Designing a nanobody against Mhar_1586

The target is the UPF0201 protein Mhar_1586 from Methanotrichaceae, or possibly one domain of it. The site considered here is a group of strands and neighboring loops that displays charged, polar and aromatic side chains.

Target sequence: MIEVSLRAAVRPTESPEKVAGALEALFPGIEVDAEGGFISGRGGAASLAAFHRLLREQRILDTARSVMLQGVVADAVQFRLNKQAATVGRINFPPEEEPLGSIHVEIRGGPSLIDWLAPRTVDGKPIEEIELEDGDHV

The binder is a nanobody (VHH), whose three variable loops are called CDR1, CDR2 and CDR3.

Starting sequence: QVQLQESGGGLVQAGGSLRLSCAASGTISSFDPMGWYRQAPGKEREFVATIDSEGAANYADSVKGRFTISRDNAKNTVYLQMNSLKPEDTAVYYCAVDDYFSQRALYWGQGTQVTVSS

Predicted structure:
């Protein structure tokens, strides 16, 4: 149901291991692979658990919702995350190109994905927490 | 629909330089890299260089240090500066727009001939 794809460049001044660690810090359990100056990551719904929690702990749901809505492409949501912030387990949505490049994220998860990740808020708190539709219907 | 228009190919002596350019028209994702591939007679098309919208470049080993890719995001234009050209660089050079996550080319230019004489 949910498909998560991550990709980040490894700049000449960076350690591949640190870049992989940044991906894993925000998306624990993501399967990473190094390929030609990049670190790629793939995962499912389980890899979003920490990211979903961190959005709420950092009280950034409004920003996340705005960024994700602007990043809708066909049946996916695409956005960027600050690579350095990710190394210390923090979510940051950069407004423009970063000197060392960003973590590029694509999530496929159906029409309710954004409402699940980043619901509308009042005073920074979700009005309603939803559950994703059960795509594994039995 | 995306259209890619290439320019800058030609005939050059070994050790010389050429600068290729490729402008994309139409709608492309701001994530999608632009780049260059080449195909020599009787060979498969091979990767040369790509650059993403944030300036992360990647090169084939055979051109690293001799070729430089750059990008003007405002014009959706990519450039390939080719220095120290060798006869082995003779090929048709194709501009491409790749999907960032799959790395598959989504759109191709028609190609421009580069011929390096000894």
């Amino acid at each position: 149901m949910i498909e998560v794809s991550l990709r980040a460049a490894v700049r000449p001044t960076e350690s591949p291991e640190k870049v992989a660690g940044a991906l894993e810090a925000l998306f624990p359990g993501i399967e990473v692979d190094a390929e030609g100056g990049f670190i790629s990551g793939r995962g499912g719904a389980a890899s979003l658990a920490a990211f979903h929690r961190l959005l709420r702990e950092q009280r950034i749901l409004d920003t996340a919702r705005s960024v994700m809505l602007q990043g809708v492409v066909a049946d996916a949501v695409q956005f960027r995350l600050n690579k350095q912030a990710a190394t210390v387990g923090r979510i940051n949505f950069p407004p423009e190109e970063e000197p060392l490049g960003s973590i590029h994220v694509e999530i496929r998860g159906g029409p309710s994905l954004i409402d699940w990740l980043a619901p509308r808020t009042v005073d920074g708190k979700p009005i309603e927490e939803i559950e994703l539709e059960d795509g594994d219907h039995v | 629909q995306v259209q890619l228009q290439e320019s800058g190919g030609g005939l050059v002596q070994a050790g010389g330089s050429l600068r290729l350019s490729c402008a994309a028209s139409g709608t492309i994702s701001s994530f999608d890299p632009m780049g260059w591939y080449r195909q020599a007679p009787g060979k498969e098309r091979e990767f040369v260089a790509t650059i993403d919208s944030e300036g992360a470049a990647n090169y084939a080993d055979s051109v690293k240090g001799r070729f430089t890719i750059s990008r003007d995001n405002a014009k959706n234009t990519v450039y390939l500066q080719m220095n120290s050209l060798k006869p082995e660089d003779t090929a048709v050079y194709y501009c491409a727009v790749d999907d960032y996550f799959s790395q598959r080319a989504l759109y191709w230019g028609q190609g421009t001939q580069v011929t390096v004489s000894s």

Residues are numbered sequentially along each chain, without an antibody numbering scheme. Every structure and every effect on binding described here is predicted by computation, and none is measured. All mutations are in the binder. Each variant is built on and compared with the reference, the best design so far. The first reference is the starting design, which the calculation cannot place on the target with confidence.

Q: What do Phe101→Tyr and Gln103→Tyr, both in CDR3, do?

A: The pair is predicted to be deleterious. One mutation adds a hydroxyl to an aromatic ring, and the other replaces a flexible amide with a ring. Neither design has a reliable pose, so contacts cannot explain the difference, and the starting design remains the reference.

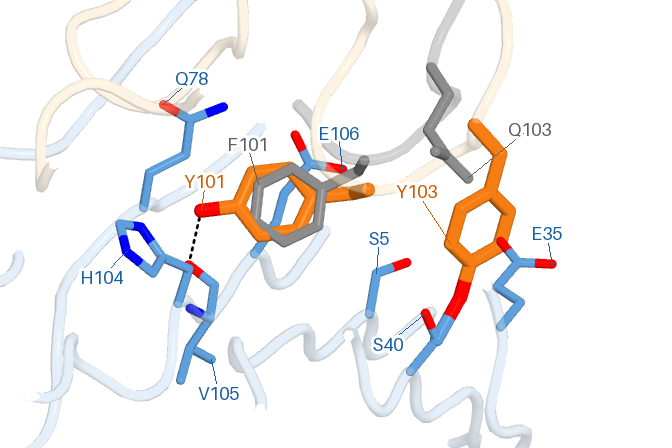
Phe101→Tyr and Gln103→Tyr with target residues including Ser5, Gln78, His104 and Glu106, with old side chains in gray, new ones in orange and target residues in blue. Dashes in these pictures mark polar contacts in a single prediction; the text counts only contacts that most of the models share.

Q: How does Glu54→Tyr in CDR2 fare alongside Phe101→Tyr?

A: The calculation disfavors this variant, and it is dropped. It gives up a negative charge in CDR2, but its position on the target is uncertain. Phe101→Tyr is shared with the previous variant, though neither tests it alone.

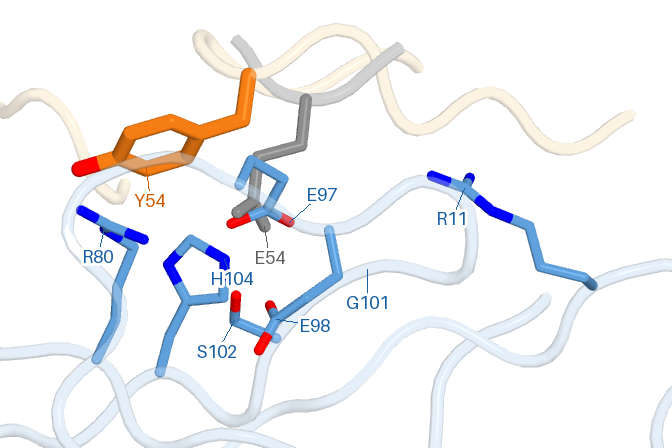
Glu54→Tyr with target residues including Arg11, Glu97, Ser102 and His104.

Q: What about Phe31→Tyr in CDR1 with Ser53→Pro in CDR2?

A: Together they are predicted to be harmful, so the reference stays. Tyrosine makes the ring more polar, while proline restricts the backbone and removes a hydrogen-bond donor. Without a dependable pose, the cost cannot be traced to either.

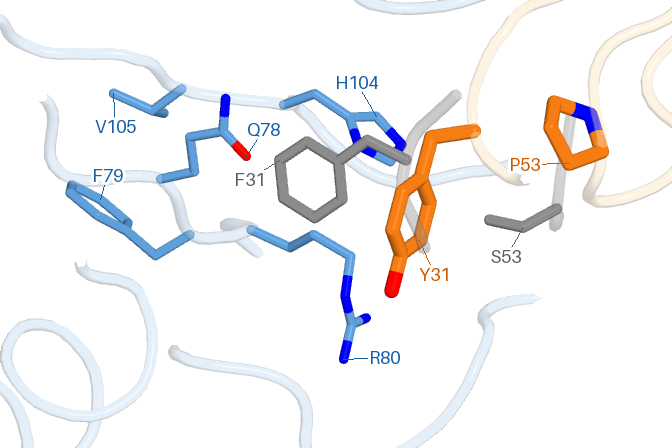
Phe31→Tyr and Ser53→Pro with target Gln78, Phe79, Arg80, His104 and Val105.

Q: What follows from Phe31→His and Phe101→Leu?

A: A deleterious effect is predicted, and neither is kept. CDR1 and CDR3 each lose a phenyl ring, one to a smaller polar ring and one to a branched aliphatic group. There are again no trustworthy contacts to compare.

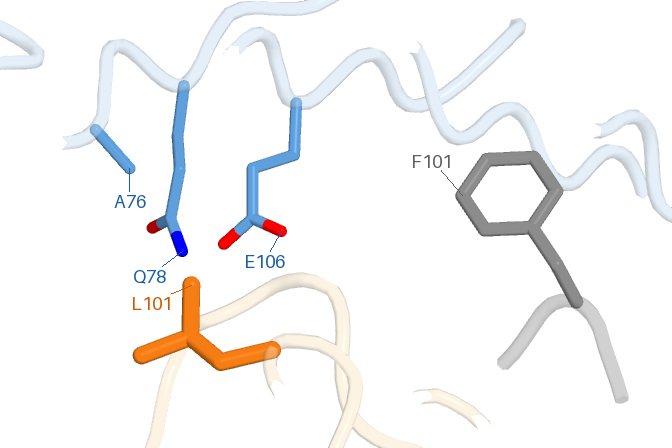
Phe101→Leu with target Ala76, Gln78 and Glu106, the old binder laid onto the new pose.

Q: How does the binder respond to Phe31→Pro in CDR1 and Gly55→Leu in CDR2?

A: This combination is predicted to be roughly neutral, and the reference is unchanged. Both mutations limit backbone freedom, but the binder still has no settled placement. A tie between two such designs says little about what a formed interface would tolerate.

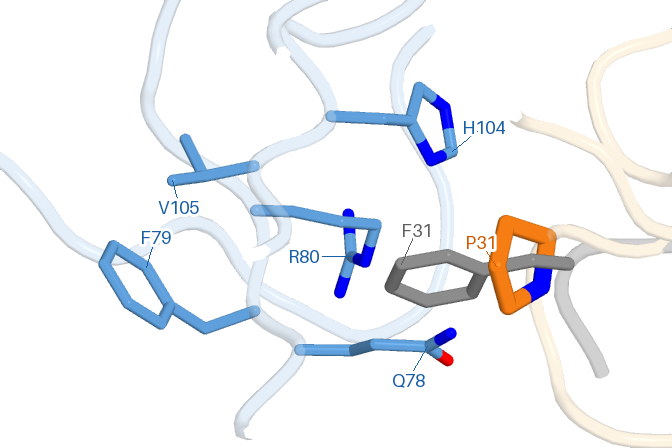
Phe31→Pro with target Gln78, Phe79, Arg80, His104 and Val105.

Q: What is the effect of Gly55→Thr in CDR2 with Gln103→Asp in CDR3?

A: The variant is disfavored by the calculation and set aside. It adds a branched side chain to one loop and a negative charge to the other. The pose remains uncertain and offers no explanation.

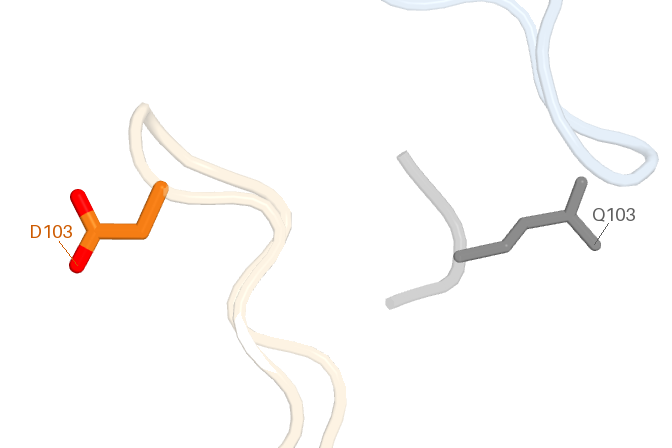
Gln103→Asp, the old binder laid onto the new pose, with no target residue close enough to be drawn.

Q: What happens with Ser53→Tyr in CDR2 and Tyr100→Glu in CDR3?

A: These mutations are predicted to be strongly beneficial, and the variant becomes the reference. A confident pose appears where there was none. Binder Tyr53 rests against Glu97 in a target loop. Binder Glu100 lies against target Arg7 and His104 on the strands, forming a salt bridge with the arginine and a hydrogen bond with the histidine. A carboxylate suits this pairing of a positive charge and a possible donor, and the tyrosine offers a broad packing surface. Either or both could account for the gain.

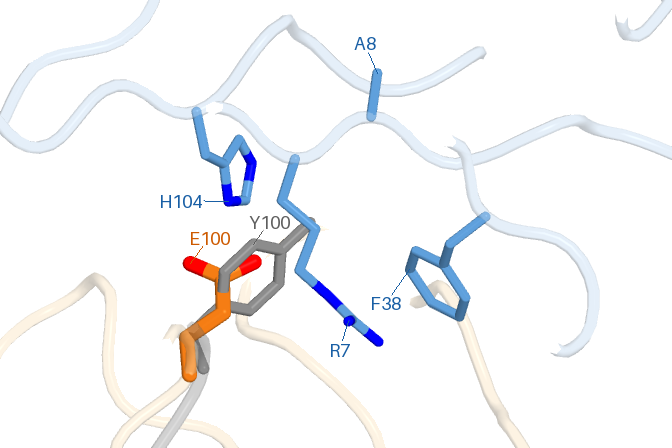
Tyr100→Glu with target Arg7, Ala8, Phe38 and His104.

Q: What comes of Asn58→Asp in CDR2 combined with Glu100→Tyr?

A: The predicted effect is harmful, so the reference keeps Asn58 and Glu100. Position 58 only grazes target Gly36 and Phe38 with either side chain. Tyr100 still packs against target Arg7 and His104 but loses the salt bridge and the hydrogen bond. Binder Gln103 now touches and hydrogen-bonds to Arg7, apparently without making up the difference. The lost carboxylate is the likelier cause, though it is not isolated.

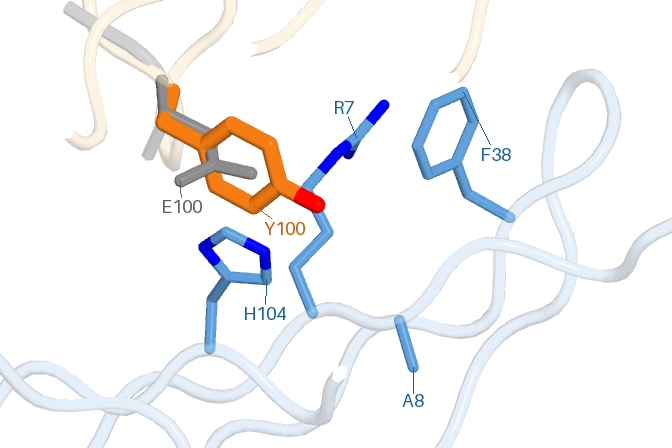
Glu100→Tyr with target Arg7, Ala8, Phe38 and His104.

Q: What does Pro33→Glu in CDR1 do on its own?

A: It is strongly favored by the calculation and is carried into a new reference. Pro33 makes no consistent contact, whereas Glu33 forms a salt bridge with target Arg7. The surroundings adjust too. Binder Ser30 gains backbone and side-chain hydrogen bonds to target Arg80, Phe101 gains packing on target Gln78 and loses it on Leu6, and Glu100 stops packing on Arg7. The gain belongs to this single mutation, and probably reflects both the new charge pair and a better seating of CDR1.

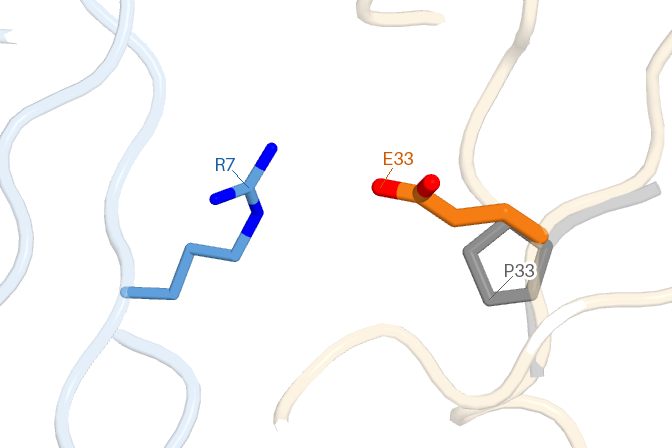
Pro33→Glu with target Arg7.

Q: How does Asp52→Ser in CDR2 fare?

A: It is predicted to be severely deleterious and is discarded. Asp52 only brushes target Phe38 and His104, yet with serine the whole binder loses its confident pose. Such faint contacts do not explain the result. The aspartate may hold CDR2 in shape or supply useful negative charge.

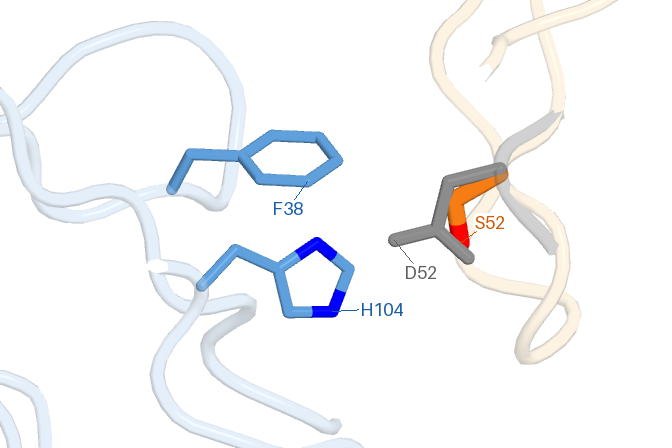
Asp52→Ser with target Phe38 and His104, the variant laid onto the earlier design's pose.

Q: What about Ala56→Leu in CDR2 with Glu100→Gln in CDR3?

A: The calculation strongly disfavors the pair, and the reference stands. In the reference, Ala56 sits against target Phe38, and Glu100 packs on and hydrogen-bonds to target His104. The variant has no reliable pose. Leucine may be too bulky beside the phenyl ring, or glutamine may lack a needed charge despite its similar shape. The two possibilities cannot be separated here.

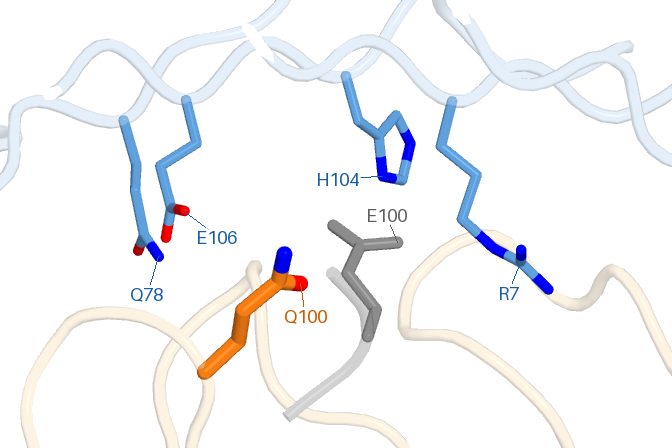
Glu100→Gln with target Arg7, Gln78, His104 and Glu106, the variant laid onto the earlier design's pose.

Q: What do Tyr53→Arg and Gly55→Arg do in CDR2?

A: They are predicted to be harmful and are not retained. Tyr53 packs on target Glu97, while Arg53 hardly reaches it. Gly55 only skims target Arg11, while Arg55 forms a salt bridge with Glu97. Elsewhere, binder Phe31 gains packing on target His104, Asp99 a hydrogen bond to target Gln78, and Glu100 a salt bridge with target Arg7. However, Ser30 loses its hydrogen bonds to target Arg80, and Phe101 loses its packing on Gln78. The losses seem to outweigh the gains, so new salt bridges do not guarantee a better design.

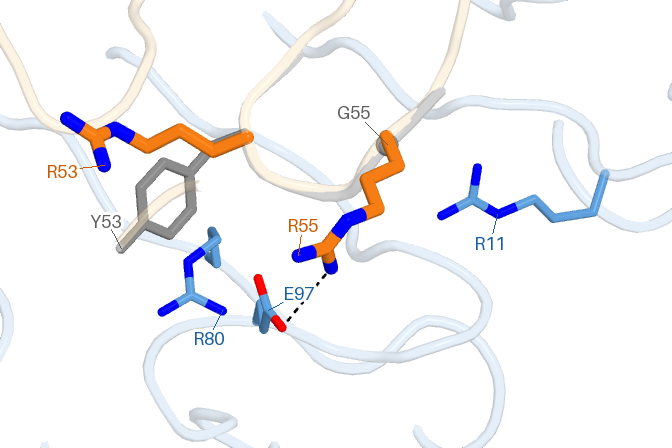
Tyr53→Arg and Gly55→Arg with target Arg11, Arg80 and Glu97.

Q: What is the effect of Phe31→His alone?

A: A large deleterious effect is predicted, so Phe31 stays. Its ring lies across target Gln78, Phe79 and Arg80, and with histidine the binder can no longer be placed confidently. This stretch of strand appears to prefer a broad nonpolar ring to a smaller, polar one. The earlier neutral result with proline comes from a design with no settled interface to lose.

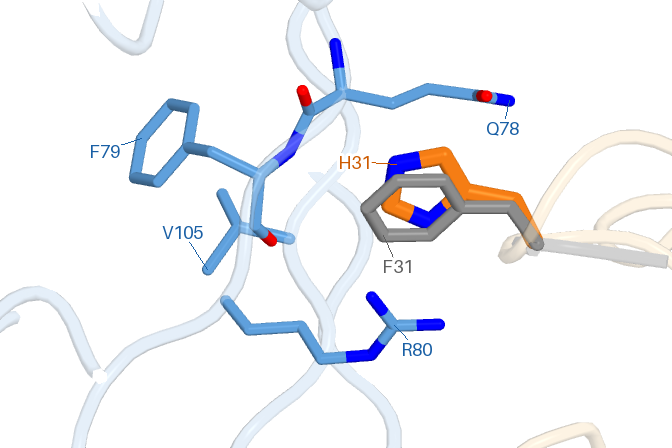
Phe31→His with target Gln78, Phe79, Arg80 and Val105, the variant laid onto the earlier design's pose.

Q: How does the design respond to Phe101→Glu in CDR3?

A: This mutation is predicted to be very harmful and is left behind. Phe101 nestles among target Ser5, Gln78, His104, Val105 and Glu106, and the pose becomes unreliable without it. Glutamate probably sacrifices that packing while bringing negative charge close to Glu106. The earlier variants with tyrosine or leucine here are also disfavored, although each carries another mutation.

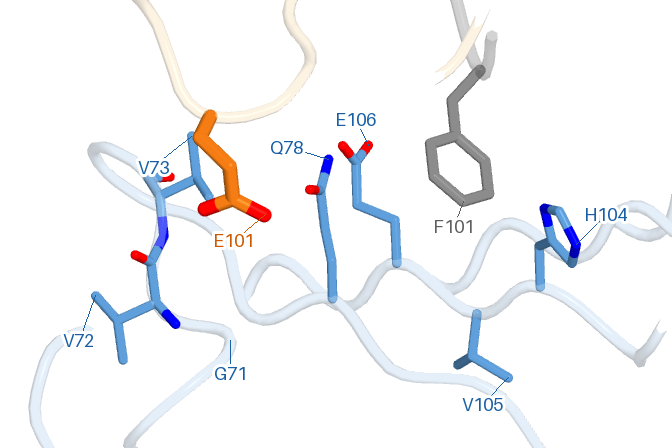
Phe101→Glu with target residues including Gln78, His104, Val105 and Glu106, the variant laid onto the earlier design's pose.

Q: What happens with Asn58→Asp in CDR2 and Asp98→Leu in CDR3?

A: The pair is predicted to be helpful, and this variant becomes the reference. Asn58 only grazes target Gly36 and Phe38, whereas Asp58 packs against Gly36. Position 98 makes no consistent target contact before or after, so any effect of leucine is probably indirect, perhaps through loop shape. Binder Phe31 gains packing on target His104, and Glu100 regains it on target Arg7. Neither mutation can take sole credit, especially as Asn58→Asp also appears in a disfavored variant.

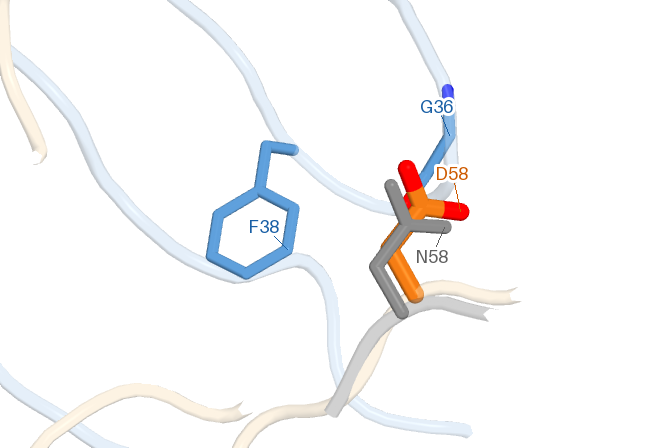
Asn58→Asp with target Gly36 and Phe38.

That variant is the best design overall. It carries Pro33→Glu, Ser53→Tyr, Asn58→Asp, Asp98→Leu and Tyr100→Glu, has a confidently modelled interface, and is very strongly favored over the start by the calculation.

Final sequence: QVQLQESGGGLVQAGGSLRLSCAASGTISSFDEMGWYRQAPGKEREFVATIDYEGAADYADSVKGRFTISRDNAKNTVYLQMNSLKPEDTAVYYCAVLDEFSQRALYWGQGTQVTVSS

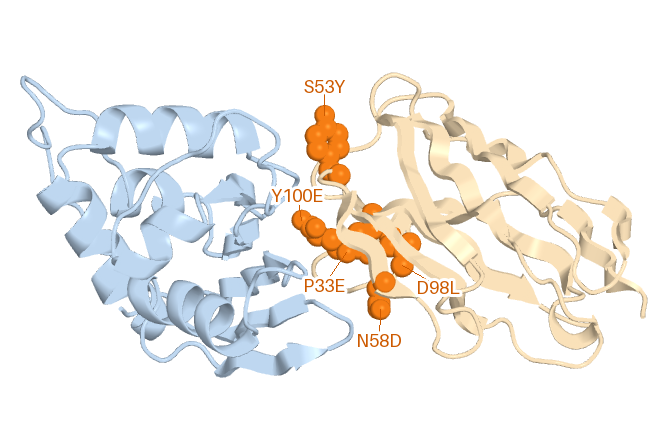
The final complex, with the target in pale blue, the binder in pale orange and the side chains that differ from the start as orange spheres.

For this target, the predictions favor acidic side chains facing its Arg7 and His104, flanked by aromatic packing on the strands. Binder Glu33 supplies the salt bridge to Arg7, and Glu100 packs on both residues and hydrogen-bonds to His104. Phenylalanine is favored at binder position 31, against target Gln78 to Arg80, and at position 101, against target Ser5, Gln78 and His104 to Glu106. Binder Asp52 also matters despite its slight contact.

Other positions support the modelled interface, though none is tested alone. Binder Ser30 hydrogen-bonds to target Arg80, Tyr53 packs on target Glu97, and framework Asn73 hydrogen-bonds to that same glutamate. Binder Glu54 hydrogen-bonds to target Ser102, His104 and the backbone of Glu98, and to Arg11 through its own backbone. The small Ala56 fits against target Phe38, and Asp58 against target Gly36.

The predictions argue against histidine at binder position 31, serine at 52 and glutamate at 101. With less certainty, they discourage removing the charge at 100, enlarging 56, or placing arginines at 53 and 55 together. Negative charge appears useful only where the target complements it, and binder Asp99 still lies close to the like charge of target Glu106.